Engineer: The target is a LysR family transcriptional regulator from Pseudomonas aeruginosa, possibly just one domain: MKTLGFSDDFDLYISVALTGSFSETGRVFEMPASSVMRRINNLEEKLETRLINRSTKKLVLTETGALFLKHARKISENINQARNEIKEHTSSAVGINLANK

The starting nanobody is: QVQLVESGGGSVQPGESLRLSCQASGRLFVLYEIAWYRQAPGKQRELVARITIFGSINYGDSAWGRFTISRDNTRNTVYLQMTSLNVEDTAVYYCNGRLFLQRPRRRKHNYWGRGTQVTVSS

Where does it sit?

Analyst: On a mostly helical surface. With each chain numbered sequentially, CDR1 meets target Leu18, Glu24 and Val28, CDR2 reaches target Arg73 and Glu77, and CDR3 lies across target Asp11, Ile14 and Phe29. All structures and binding changes here come from computation, not measurement. Each round is compared with the parent sequence, the best design so far.

Engineer: What does R103F+K108R do?

Analyst: It is predicted to be neutral, so the parent stays. Binder position 103 trades its salt bridge with target Asp8 for packing against Asp8, Phe29, Met31 and Arg39, perhaps an even exchange. Position 108 makes no stable contact either way.

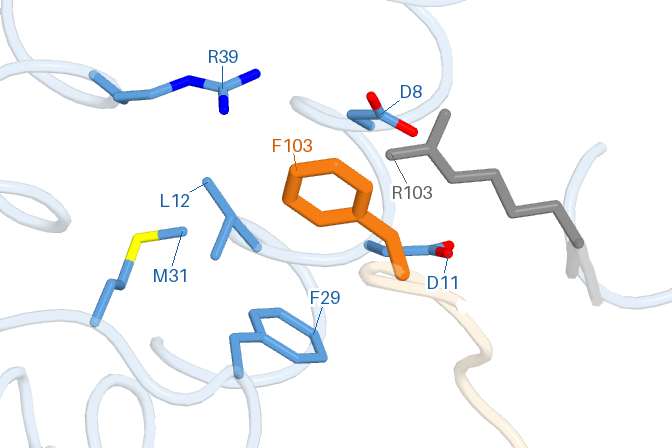
R103F near target Asp8, Phe29 and Met31, with the old binder overlaid on the new pose, old side chain gray, new orange and target blue. Each close-up shows one of several predicted models, with close polar atoms joined by dashes; the text counts only contacts that most of the models share.

Engineer: And F100S+L101K?

Analyst: Predicted affinity is far lower, and the pair is dropped. Binder Phe100 packed against target Asp11 and Ile14, and Leu101 against Val28 and Phe29. Losing both hydrophobic side chains is a plausible cause, but the new pose is too uncertain to interpret.

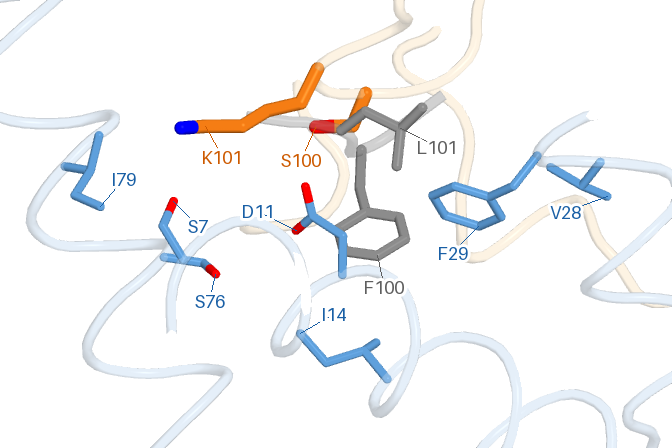
F100S+L101K near target Asp11, Ile14, Val28 and Phe29.

Engineer: What about F100Y+R103V?

Analyst: It strongly outperforms in silico and becomes the parent. The pose moves: binder Tyr100 now rests on target Asn80, while Leu101 takes over Ile14 and reaches Ser15. Val103 gives up the bridge to target Asp8 and covers Val28 and Phe29, a natural match for its nonpolar side chain. Neither mutation can take sole credit.

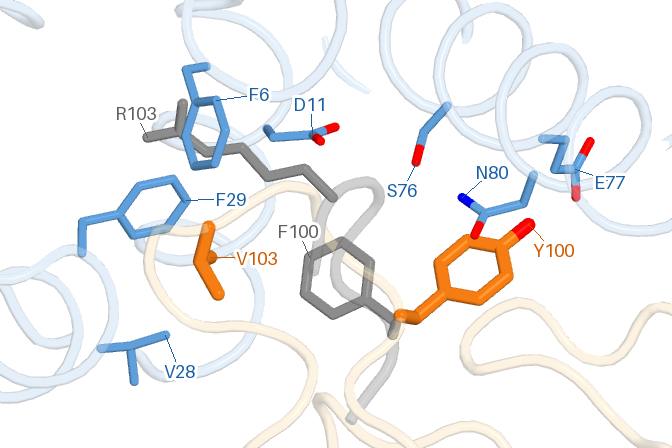
F100Y+R103V near target Val28, Phe29 and Asn80.

Engineer: How does I57T+Q102Y fare?

Analyst: It is predicted to bind far more weakly and is discarded. Binder Gln102 hydrogen-bonded to target Arg83 and, through its backbone, to Asp11. Tyrosine only grazes Asp11 and Phe29, suggesting the ring fits this polar spot poorly. Position 57 has no lasting contact before or after.

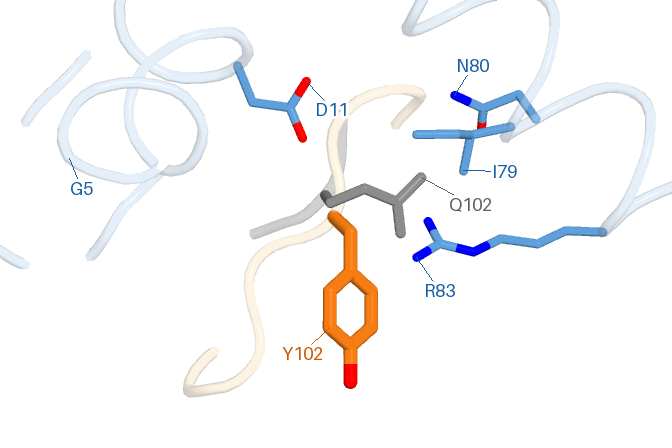
Q102Y near target Asp11, Ile79 and Arg83.

Engineer: What happens with L99R+L101F?

Analyst: It underperforms in silico, leaving the parent unchanged. Binder Arg99 gains a hydrogen bond to the target's Val28 backbone, and Phe101 adds Phe29 to leucine's contacts. However, the pose shifts and binder Gln102 loses its bonds to target Asp11 and Arg83, which may outweigh those gains.

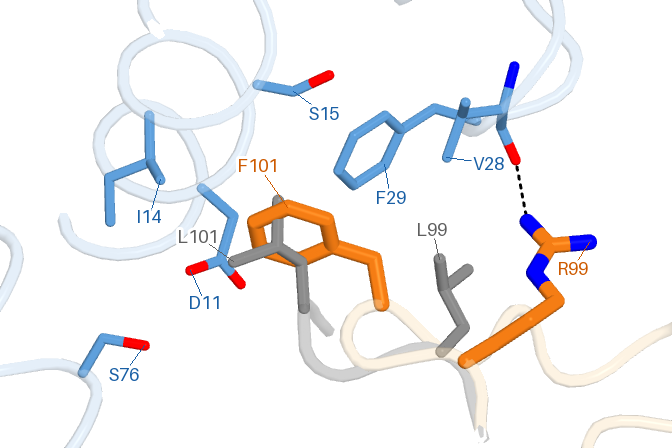
L99R+L101F near target Ile14, Val28 and Phe29.

Engineer: And L101F+R106I?

Analyst: This is predicted to be deleterious and is not kept. Binder position 106 loses its hydrogen bond to target Asn80. Phe101 packs as in the previous round and Gln102 loses the same bonds, so the shared ring may be displacing its neighbor.

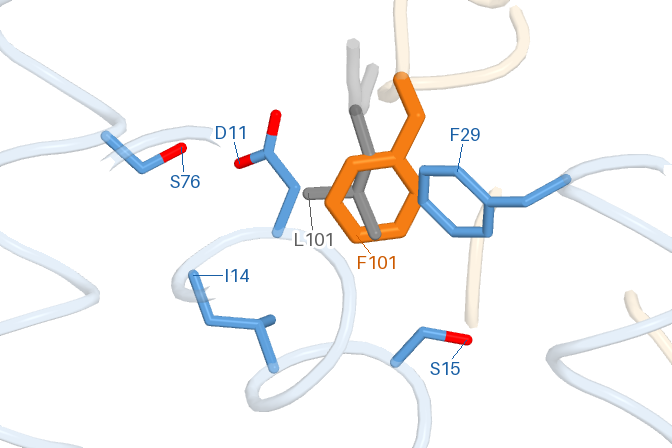
L101F near target Asp11, Ile14, Ser15 and Phe29.

Engineer: What comes of L101V+P104F?

Analyst: Predicted affinity is much lower, so the parent stands. The shorter Val101 touches target Phe29 but lets go of Ile14 and Ser15. Binder Pro104 lay against target Phe29 and Glu30, whereas phenylalanine finds no steady partner. The binder's Gln102 bonds disappear too.

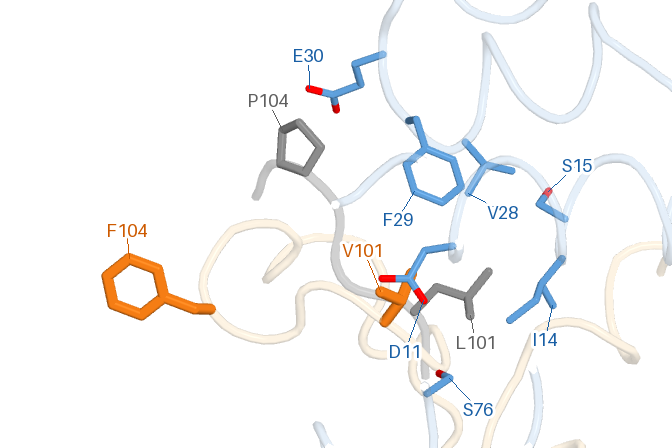
L101V+P104F near target Ile14, Phe29 and Glu30.

Engineer: How about F54T+R98P?

Analyst: The pair underperforms badly in silico and is set aside. Binder Thr54 hydrogen-bonds to target Glu77 but loses phenylalanine's packing on Ile14 and its backbone bond to Arg73. Position 98 has no stable contact, though proline could distort the base of CDR3.

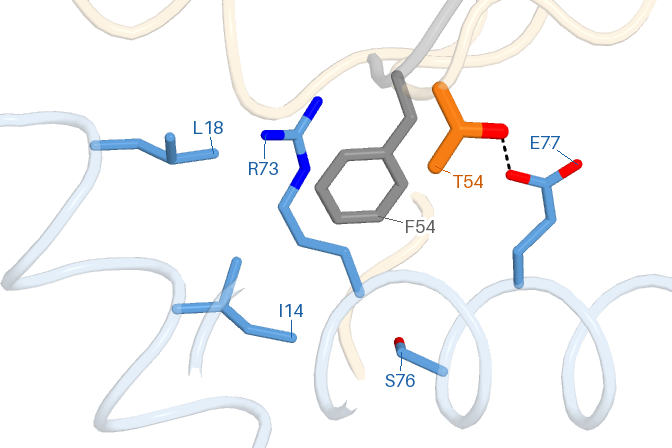
F54T near target Ile14, Arg73 and Glu77.

Engineer: And F54L+L101I?

Analyst: It is predicted to be strongly deleterious, and neither mutation advances. Binder Leu54 keeps target Arg73 and Glu77 but, like threonine, misses Ile14. Ile101 also leaves target Ile14 and Ser15, touching Phe29 instead. Uncovering that hydrophobic Ile14 from both sides may be the cost.

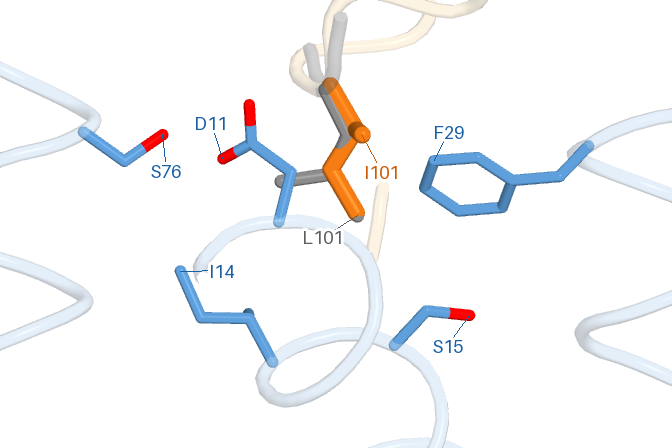
L101I near target Asp11, Ile14, Ser15 and Phe29.

Engineer: What does Y59N+Y100I give?

Analyst: Far lower predicted affinity, so the parent remains. Binder Tyr100 lay against target Asn80, which isoleucine hardly reaches, and binder Ser56 loses its bond to target Glu77. A broad ring may suit that helix face better. Position 59 makes no steady contact in either form.

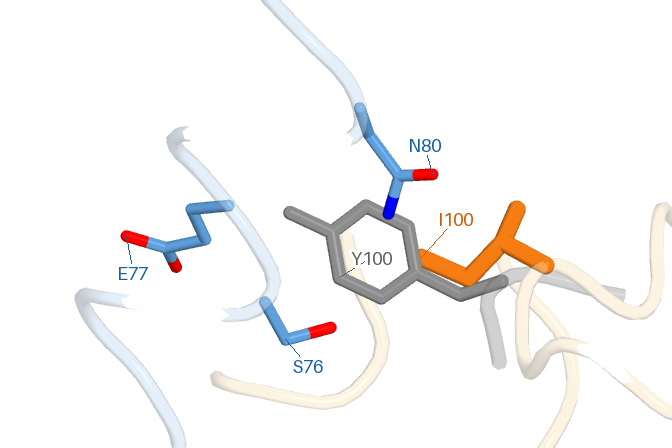
Y100I near target Ser76, Glu77 and Asn80.

Engineer: What about T52N+Q102R?

Analyst: This is predicted to be beneficial and becomes the parent. Binder Asn52 hydrogen-bonds to target Glu77, where threonine had no stable contact. Arg102 gives up the bond to target Arg83 but keeps its backbone bond to Asp11 and adds a salt bridge there. Both complement acidic residues, so either could contribute.

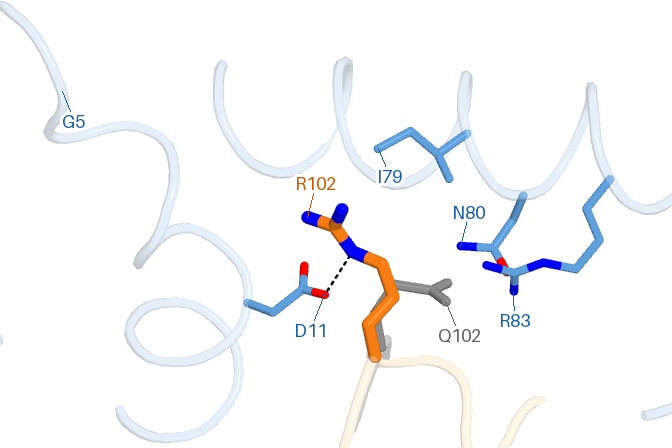
Q102R near target Asp11, Ile79 and Arg83.

Engineer: How does L101Y+R107F compare?

Analyst: It is predicted to bind much more weakly and is dropped. Binder Tyr101 loses target Ile14 and Ser15, perhaps because it is too bulky. Arg107 hydrogen-bonded to the backbone of target Arg27 and Val28, which a phenylalanine side chain cannot do.

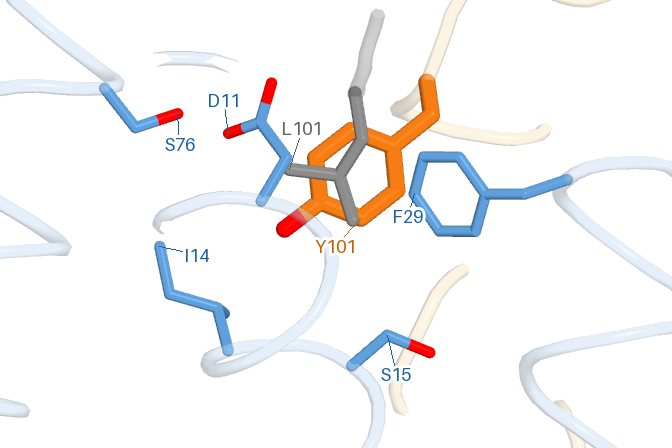
L101Y near target Asp11, Ile14, Ser15 and Phe29.

Engineer: And H109D+N110S?

Analyst: Predicted affinity is essentially unchanged, and the parent is retained. Binder Asp109 gains a salt bridge to target Arg83, while position 110 still lacks a steady partner. Binder Leu28 and Pro104 lose packing, possibly offsetting the bridge.

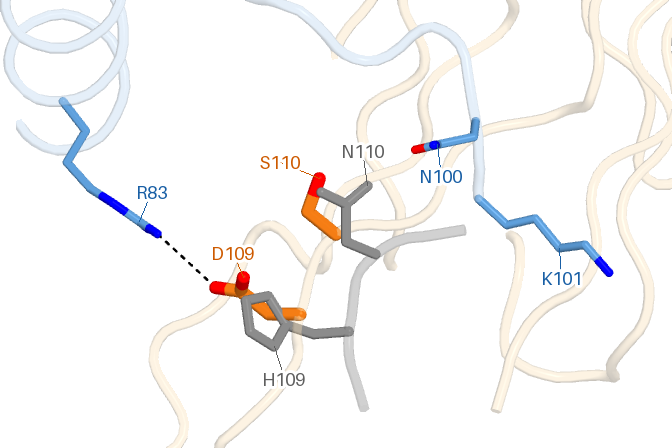
H109D+N110S near target Arg83, Asn100 and Lys101.

Engineer: What happens with L28N+L101I?

Analyst: It is predicted to bind more tightly and is carried forward. Binder Asn28 replaces packing on target Glu24 with a hydrogen bond, fitting for a carboxylate, and still touches Val28. Ile101 loses target Ser15 but holds Asp11, Phe29 and, this time, Ile14. Its earlier showing came with F54L and a different parent, so context probably matters.

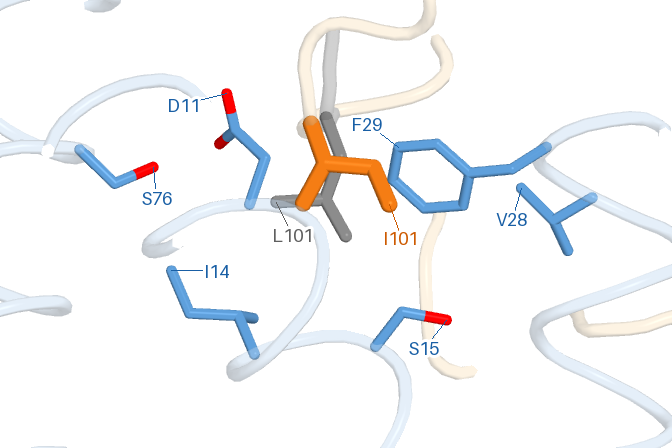
L101I near target Asp11, Ile14 and Phe29.

Engineer: How about V30A+R102G?

Analyst: It underperforms heavily in silico and is not adopted. Binder Val30 covered target Leu18 and Thr19, while alanine just brushes Leu18. Gly102 loses the salt bridge and backbone bond to target Asp11, along with packing on Ile79.

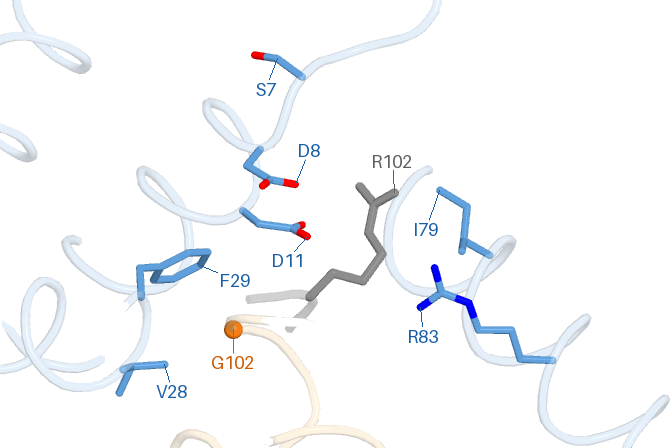
R102G near target Asp11, Ile79 and Arg83.

Engineer: And R102G+P104Y?

Analyst: Predicted affinity is again far lower, so the parent holds. Binder Gly102 scarcely meets target Asp11, and Tyr104 abandons proline's contact with Phe29. Both glycine variants suggest that position 102 anchors the loop, though neither isolates it.

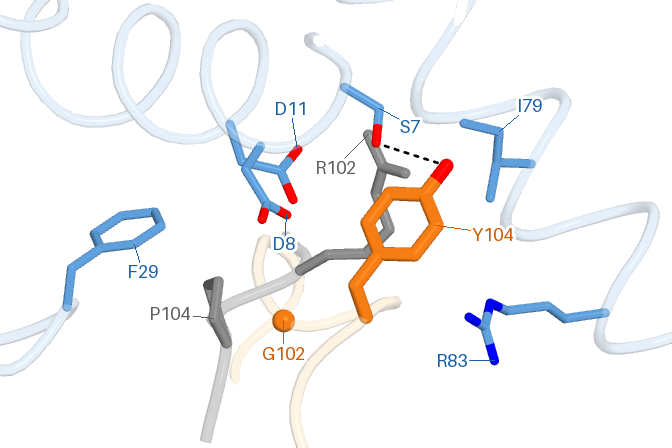
R102G+P104Y near target Asp8, Asp11 and Phe29.

Engineer: What does N52E+V103I do?

Analyst: It is predicted to be highly deleterious and is discarded. Binder Ile103 covers target Val28 and Phe29 as valine did, but Glu52 loses the hydrogen bond to target Glu77. Repulsion between the carboxylates is a likely explanation.

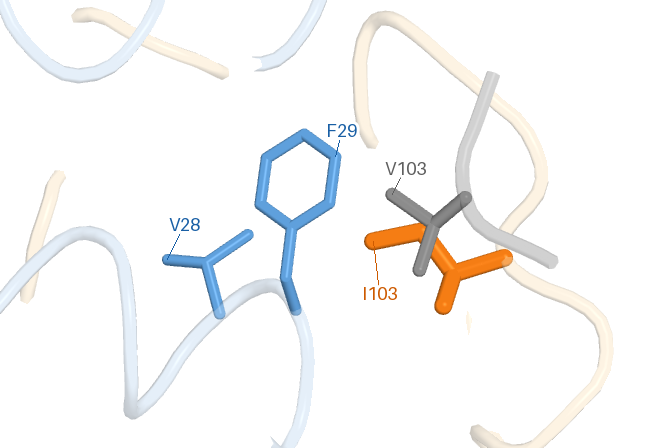
V103I near target Val28 and Phe29.

Engineer: And L31Y+Y100I?

Analyst: It is predicted to bind far more weakly, so the parent stays. Binder Tyr31 gains a hydrogen bond to target Ser15 but loses Thr19, and binder Asn28 loses its contacts as the pose moves. Ile100 keeps a backbone bond to target Asn80 but none of tyrosine's packing on Ser76, Glu77 and Asn80.

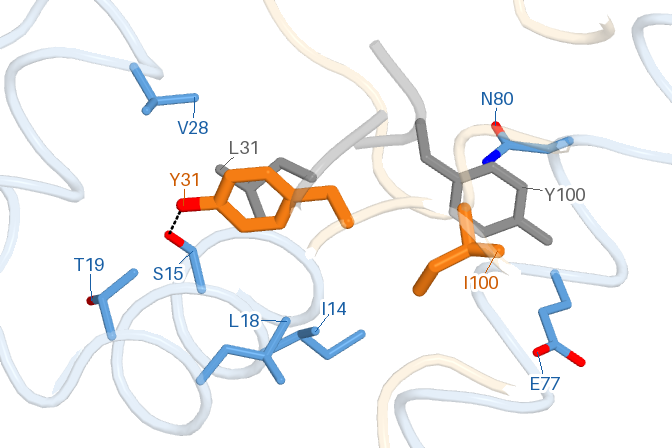
L31Y+Y100I near target Ser15, Thr19, Glu77 and Asn80.

Engineer: Which design is best overall?

Analyst: The one carrying L28N+T52N+F100Y+L101I+Q102R+R103V. Its predicted affinity is far higher than the starting nanobody's, and its interface is modelled with confidence: QVQLVESGGGSVQPGESLRLSCQASGRNFVLYEIAWYRQAPGKQRELVARINIFGSINYGDSAWGRFTISRDNTRNTVYLQMTSLNVEDTAVYYCNGRLYIRVPRRRKHNYWGRGTQVTVSS

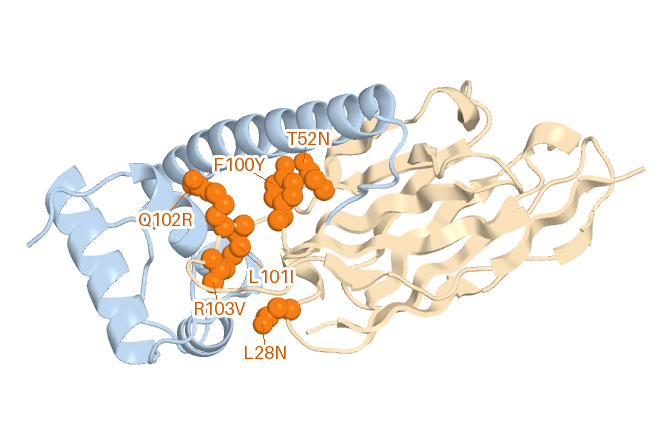
The final complex, with the target pale blue, the binder pale orange and side chains that differ from the start as orange spheres.

Engineer: So what does this target want from a binder?

Analyst: The predictions favor hydrophobic cover with polar partners for the nearby acids. Binder Val30 and Leu31 cover target Leu18 and Thr19, Phe54 and Ile101 share Ile14, and Val103 and Pro104 rest on Phe29. An aromatic Tyr100 lies along target Ser76, Glu77 and Asn80. Among the acids, target Asp11 pairs with binder Arg102, Glu77 with Asn52 and Ser56, and Glu24 with Asn28 and Arg27.

They disfavor losing the ring at binder position 54 or 100, aromatics at 101, 102 or 104, glycine at 102 and an acid at 52. Since the mutations come in pairs, these preferences are inferences. Throughout, a new contact tends not to help when the pose shifts and the hold on target Asp11 or Ile14 is lost.